The target is macrophage migration inhibitory factor from Acanthomorphata.

Target sequence: MPMFTVNTNVAKDAVPAAFLSEATSELAKALRKPAQYVAVQVNPDRMMVFGGKDDPCALCHLGSIGSISGSQEKYTKLLSGLLEKHLGISPDRVYISFEDMAAANVGWNNSTFG

Starting minibinder sequence: SRDEEIKKELEENMEEIAKKYLEKFKESGDVLELIDNPFDFFMSYGLSIATAFELVDIAMDKIKEVLRELGGEKEMKLLEKIEKAEQ

All structures and binding changes described here are computed predictions, not measurements.

The Phe53Arg variant is predicted to associate with the target far less readily than the starting binder, which remains the working design. Binder Phe53, in helix 3, lies against target Met1, Lys33, Pro34 and Tyr37. With arginine, no reliable bound structure emerges. A flexible cation is probably a poor substitute for an aromatic ring on this largely nonpolar patch.

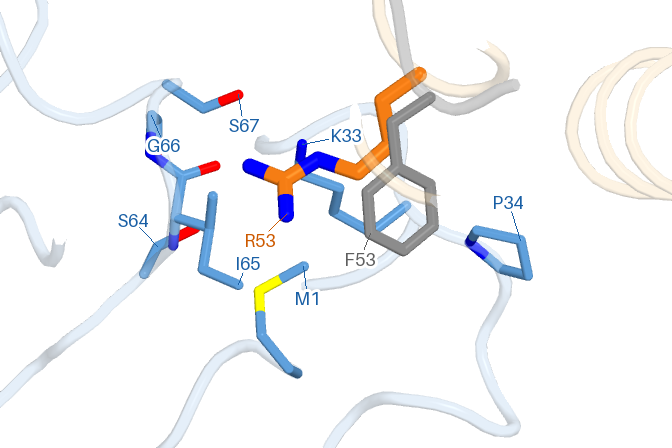
Phe53Arg overlaid on the earlier pose near target Met1, Lys33 and Pro34, with the old side chain gray, the new one orange and target residues blue. These views use one predicted model apiece and draw its polar contacts as dashes; the text counts only contacts that most of the models share.

Predicted binding deteriorates sharply after Phe39Ser/Asp57Tyr, and the model cannot place the binder with confidence. Binder Phe39, in helix 2, normally covers target Pro34 and Tyr37. Binder Asp57, in helix 3, forms a salt bridge with target Arg32 and hydrogen-bonds to it through its own backbone. Serine gives up the ring and tyrosine the charge, but their effects cannot be separated.

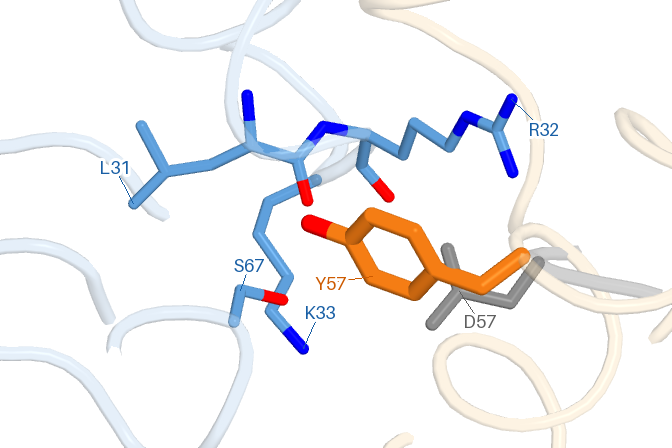
Asp57Tyr overlaid on the earlier pose, beside target Leu31, Arg32 and Lys33.

Next, Asp36Tyr/Glu86Gln is examined. Computed binding is greatly diminished, with no dependable pose. Binder Asp36 only grazes target Pro34 and Ala35, whereas binder Glu86, in helix 4, pairs with target Arg32 and makes a backbone hydrogen bond to target Lys74. Added bulk at 36 or lost charge at 86 could be responsible.

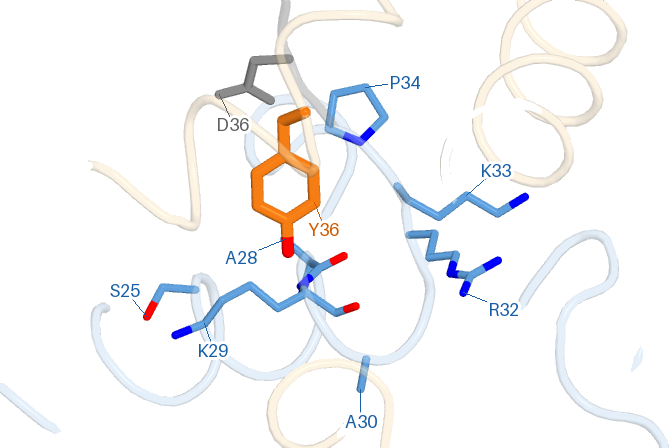
Asp36Tyr overlaid on the earlier pose, with target Lys29, Arg32, Lys33 and Pro34.

With Val31Ile/Asp57Glu, the binder is expected to hold the target less firmly. Binder Ile31, in helix 2, rests on target Lys29 as valine does. The longer Glu57 keeps the salt bridge to target Arg32 and packs against it, but the backbone hydrogen bond disappears. Preserving charge and hydrophobicity thus does not guarantee an equivalent fit.

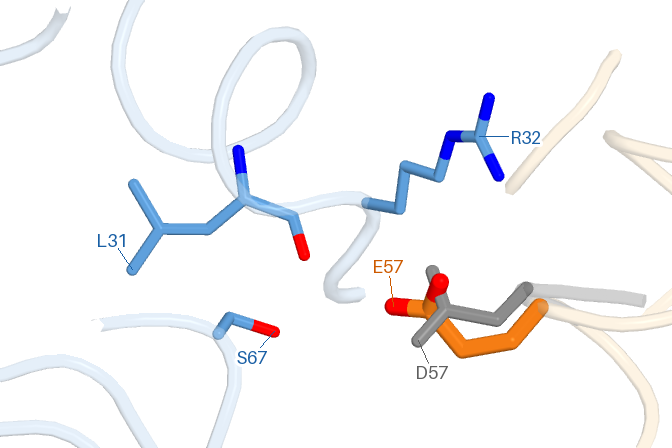
Asp57Glu beside target Leu31, Arg32 and Ser67.

For the Phe39Leu/Ile49Val variant, the modelled interface binds far worse and has no well-defined arrangement. In the working design, Phe39 meets target Pro34 and Tyr37, while Ile49, in helix 3, meets target Tyr37, Trp108 and Phe113. Both replacements are smaller, so together they may leave this aromatic surface poorly covered.

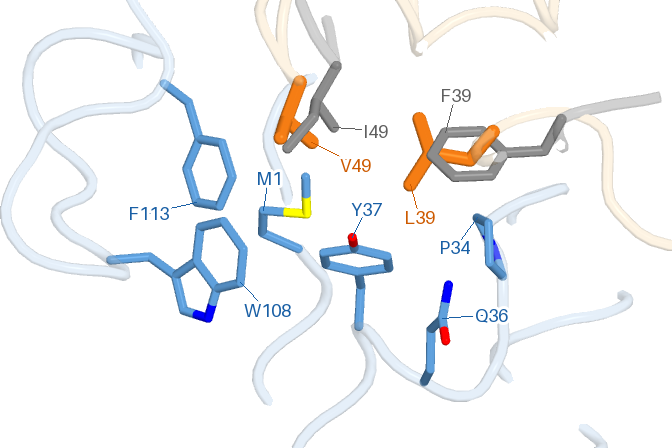
Phe39Leu/Ile49Val with target Pro34, Tyr37, Trp108 and Phe113.

The Val31Phe/Asp57Asn variant is predicted to associate about as readily as the working design and is not adopted. Binder Phe31 still contacts target Lys29, although binder Ala85 no longer does, and Asn57 only brushes target Arg32. The larger ring may compensate, or the salt bridge and hydrogen bond at 57 may be dispensable.

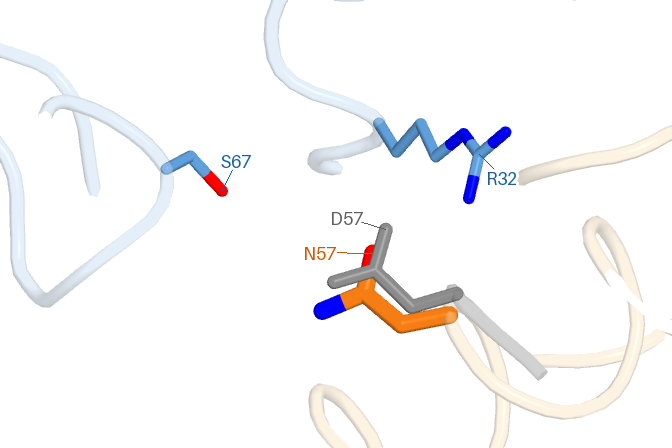
Asp57Asn near target Arg32 and Ser67.

Computed binding deteriorates after Lys64Trp. Binder Lys64, in helix 3, places a positive charge near target Arg32. Tryptophan removes that charge but scarcely reaches the arginine. Meanwhile, binder Ile35 loses contact with target Lys29, and binder Asp57 loses its backbone hydrogen bond. The bulky ring may disturb the neighboring fit enough to outweigh any electrostatic relief.

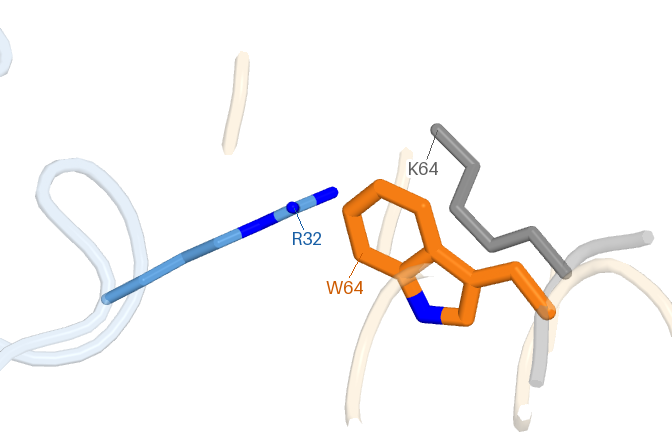
Lys64Trp beside target Arg32.

When Asp61Val is examined, predicted binding is diminished. Binder Asp61, in helix 3, forms a salt bridge with target Arg32, while valine makes no lasting contact. The backbone hydrogen bond from binder Asp57 also goes, and a new bond from binder Asp36 to the backbone of target Ala35 does not make up the difference. The acid at 61 appears to help secure the arginine.

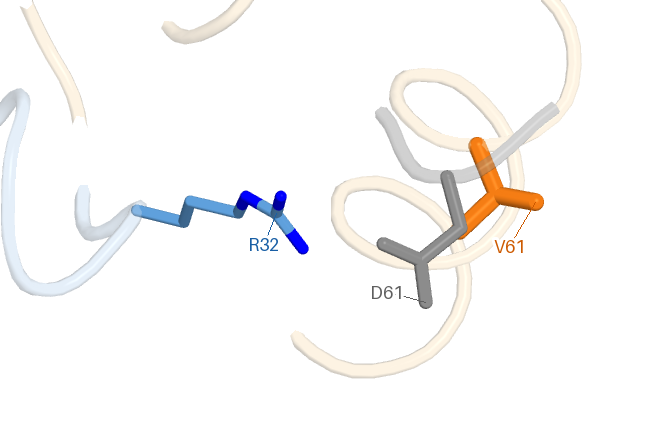
Asp61Val beside target Arg32.

With Phe41Leu/Lys64Met, the binder is predicted to hold the target more firmly, and this variant becomes the working design. Binder position 41, in helix 2, has no persistent target contact with either side chain. Binder Met64 makes only glancing contact with target Arg32, but it may relieve the repulsion without tryptophan's bulk. Leu41 could instead help through the binder's own packing, so neither mutation can take sole credit.

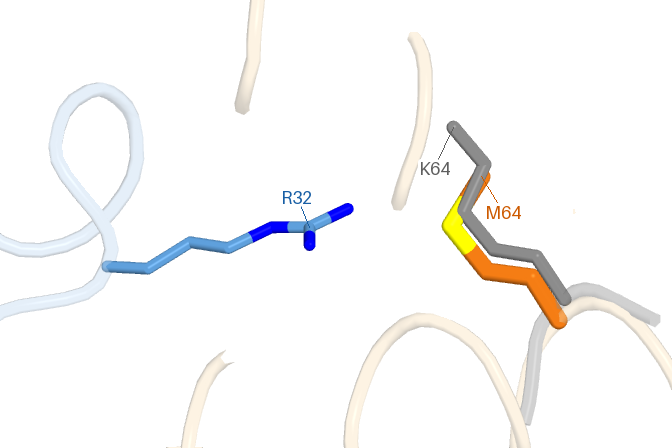
Lys64Met beside target Arg32.

For the Val31Gly/Leu32Glu variant, the interface is computed to bind far worse. Binder Val31 and Leu32 both lean on target Lys29, and neither replacement stays in touch with the target, although binder Glu86 gains packing against target Arg32. The new glutamate forms no salt bridge with the lysine, and glycine may also loosen helix 2.

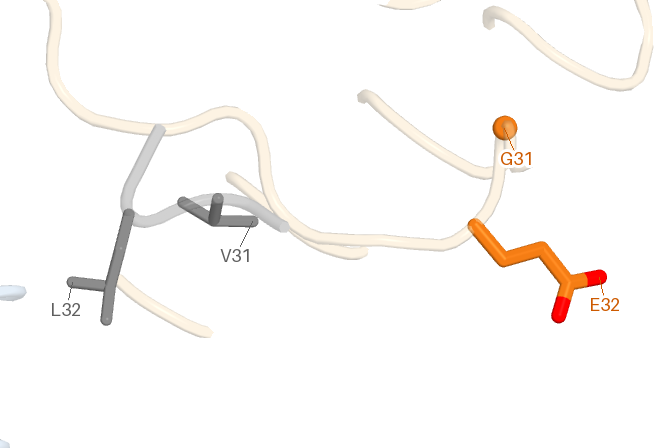
Val31Gly/Leu32Glu with the earlier binder overlaid on the new pose and no target residue close enough to draw.

The Pro38Val variant is predicted to associate more readily and becomes the working design, retaining Leu41 and Met64. Neither side chain at binder position 38 makes steady target contact. However, binder Leu32 now reaches target Ser25, while binder Ile35 leaves target Lys29. Proline lacks a backbone amide hydrogen, so replacing it may let helix 2 settle into a more favorable shape.

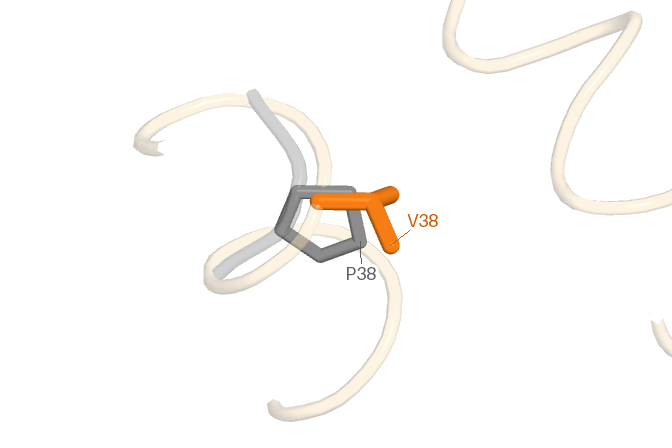
Pro38Val, with no target residue close enough to draw.

Modelled binding remains comparable after Glu15Arg/Leu32Asn, and neither mutation is kept. Binder position 15, in helix 1, stays clear of the target. Binder Leu32 lies against target Ser25, Ala28 and Lys29. Asparagine gives up Ala28, keeps Lys29, and hydrogen-bonds to both the side chain and backbone of Ser25. Binder Ile35 also regains target Lys29.

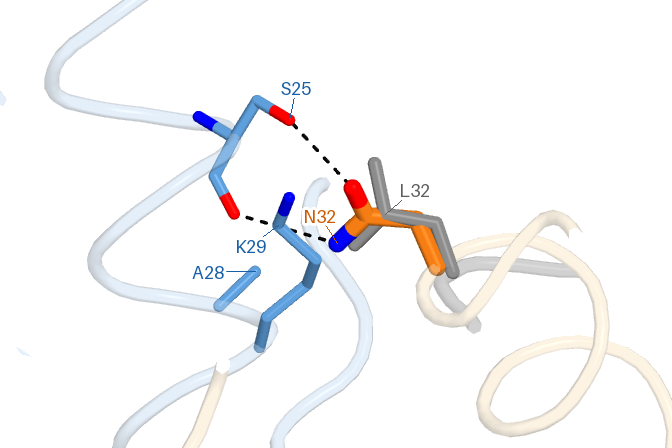
Leu32Asn in the double variant, with target Ser25, Ala28 and Lys29.

Here Leu32Asn is examined alone. Predicted binding is essentially unaffected, so the working design keeps leucine. Binder Asn32 again bonds to target Ser25 and rests on target Lys29. These polar interactions apparently repay the lost nonpolar packing, with no need for Arg15.

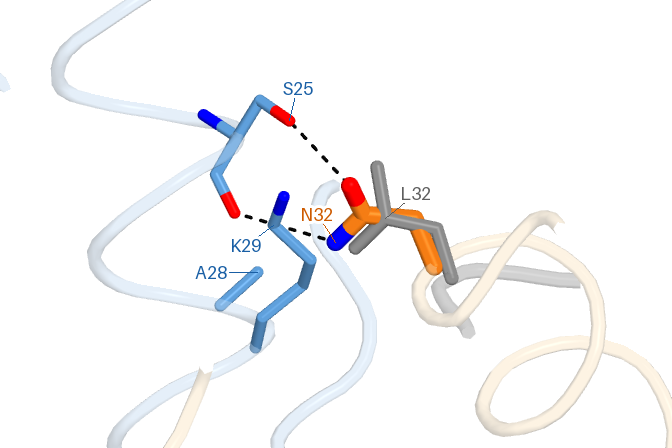
Leu32Asn alone, with target Ser25, Ala28 and Lys29.

With Leu32Asn/Asp57Ser, the binder is expected to hold the target about as firmly, and the working design stands. Binder Asn32 behaves as before, and binder Ile35 returns to target Lys29. Binder Ser57 keeps the backbone hydrogen bond to target Arg32 and replaces the salt bridge with another hydrogen bond. Since Leu32Asn alone is neutral, the charge at 57 seems unnecessary here.

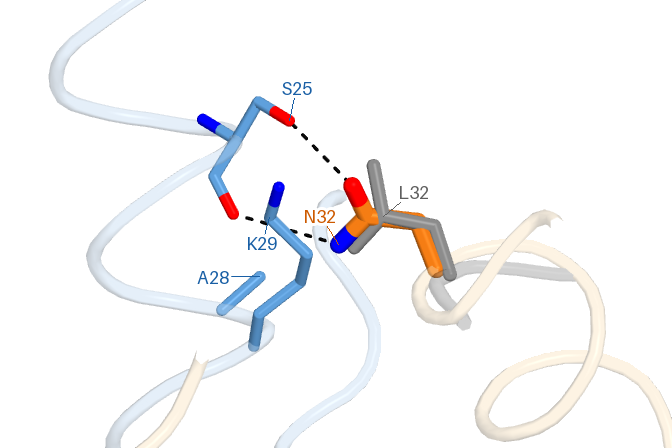
Leu32Asn from the Leu32Asn/Asp57Ser variant, with target Ser25, Ala28 and Lys29.

For the Phe53Tyr variant, the modelled interface binds worse. Binder Tyr53 still packs against target Met1, Lys33 and Pro34 and gains a hydrogen bond to the Met1 backbone, but it loses target Tyr37. Accommodating the hydroxyl may shift the ring or carry a desolvation cost. Like the arginine variant, this suggests a preference for a nonpolar side chain.

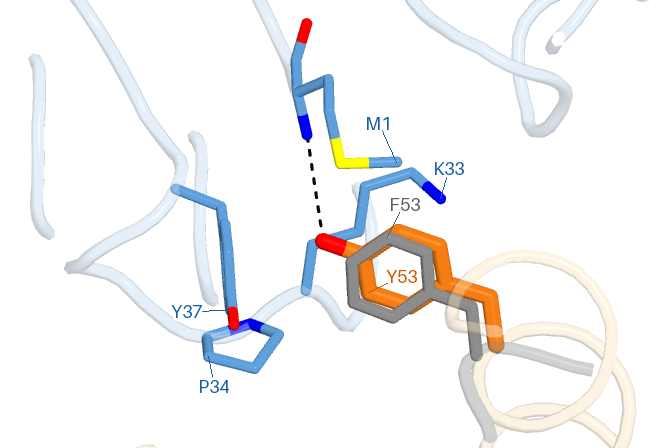
Phe53Tyr among target Met1, Lys33, Pro34 and Tyr37.

The Phe39Tyr variant is predicted to associate about as readily as the working design and is not carried forward. Binder Tyr39 preserves the packing on target Pro34 and Tyr37 and adds a hydrogen bond to the latter, while binder Ile35 recovers target Lys29. The ring seems to matter more than the hydroxyl.

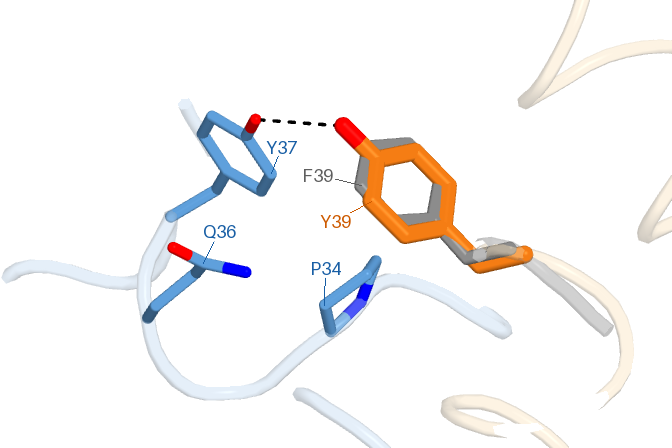
Phe39Tyr beside target Pro34, Gln36 and Tyr37.

Computed binding remains comparable after Asp36Thr, which is not retained. Binder Thr36 skims target Pro34 and no longer reaches target Ala35, while binder Ile35 trades target Pro34 for Lys29. This peripheral position in helix 2 apparently does not need its charge.

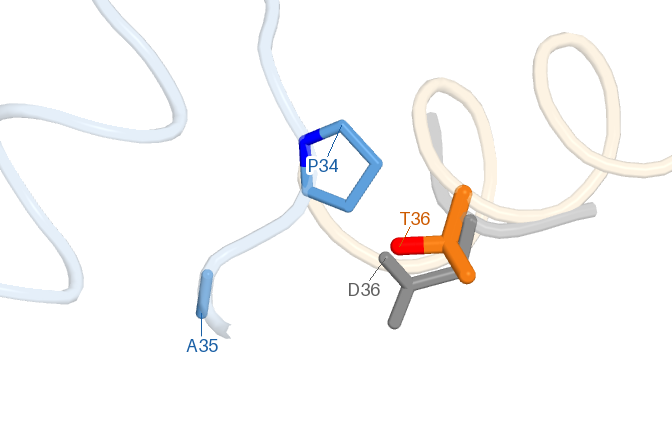
Asp36Thr near target Pro34 and Ala35.

When Glu5Arg is examined, predicted binding is essentially unaffected, and the working design is unchanged. Binder position 5, in helix 1, makes no sustained target contact before or after, which probably explains why the charge reversal is tolerated.

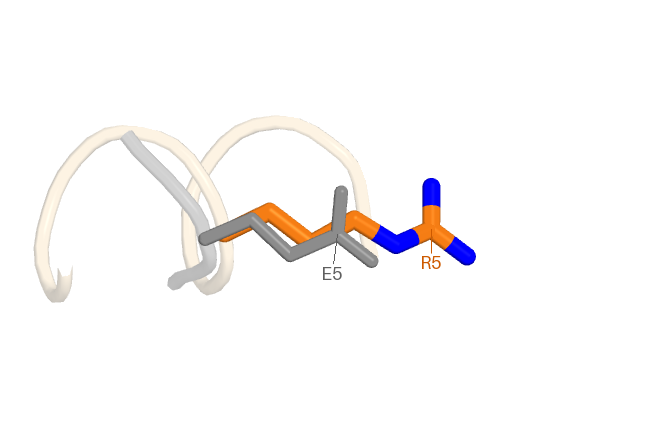
Glu5Arg, with no target residue close enough to draw.

The best design overall carries Pro38Val/Phe41Leu/Lys64Met. It is predicted to bind far better than the starting binder, with a confidently modelled interface.

Final sequence: SRDEEIKKELEENMEEIAKKYLEKFKESGDVLELIDNVFDLFMSYGLSIATAFELVDIAMDKIMEVLRELGGEKEMKLLEKIEKAEQ

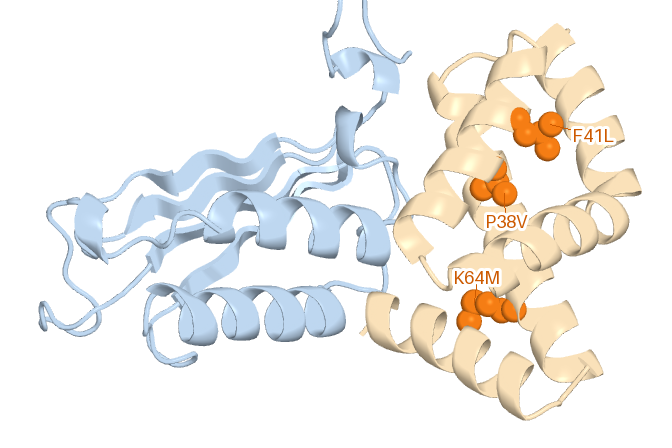
The whole final complex, with the target pale blue, the binder pale orange and the side chains that differ from the start as orange spheres.

The predictions favor a binder that covers the target's nonpolar surface around Pro34 and Tyr37. Binder position 53 does best with phenylalanine, and position 39 accepts phenylalanine or tyrosine. Binder Ile49 extends this cover to target Phe113, and binder Ile35 lies along target Arg32, Lys33 and Pro34. Added polarity at 53 is disfavored, as is shrinking 39 and 49 together.

Around target Arg32, the predictions favor acidic partners and packing from binder Met60. Binder Asp61 has the clearest support, while Glu86 forms a salt bridge but is never tested alone. Binder position 57 tolerates small neutral polar residues. At 64, methionine accompanies better predicted binding, whereas tryptophan does worse than the original lysine.

Near target Ser25 and Lys29, the predictions favor a hydrophobic residue at binder position 31 and leucine or asparagine at 32, and they disfavor glycine and glutamate together there. Behind the interface, they favor valine over proline at binder position 38, which suggests that the shape of the supporting helix matters alongside the contacts it presents.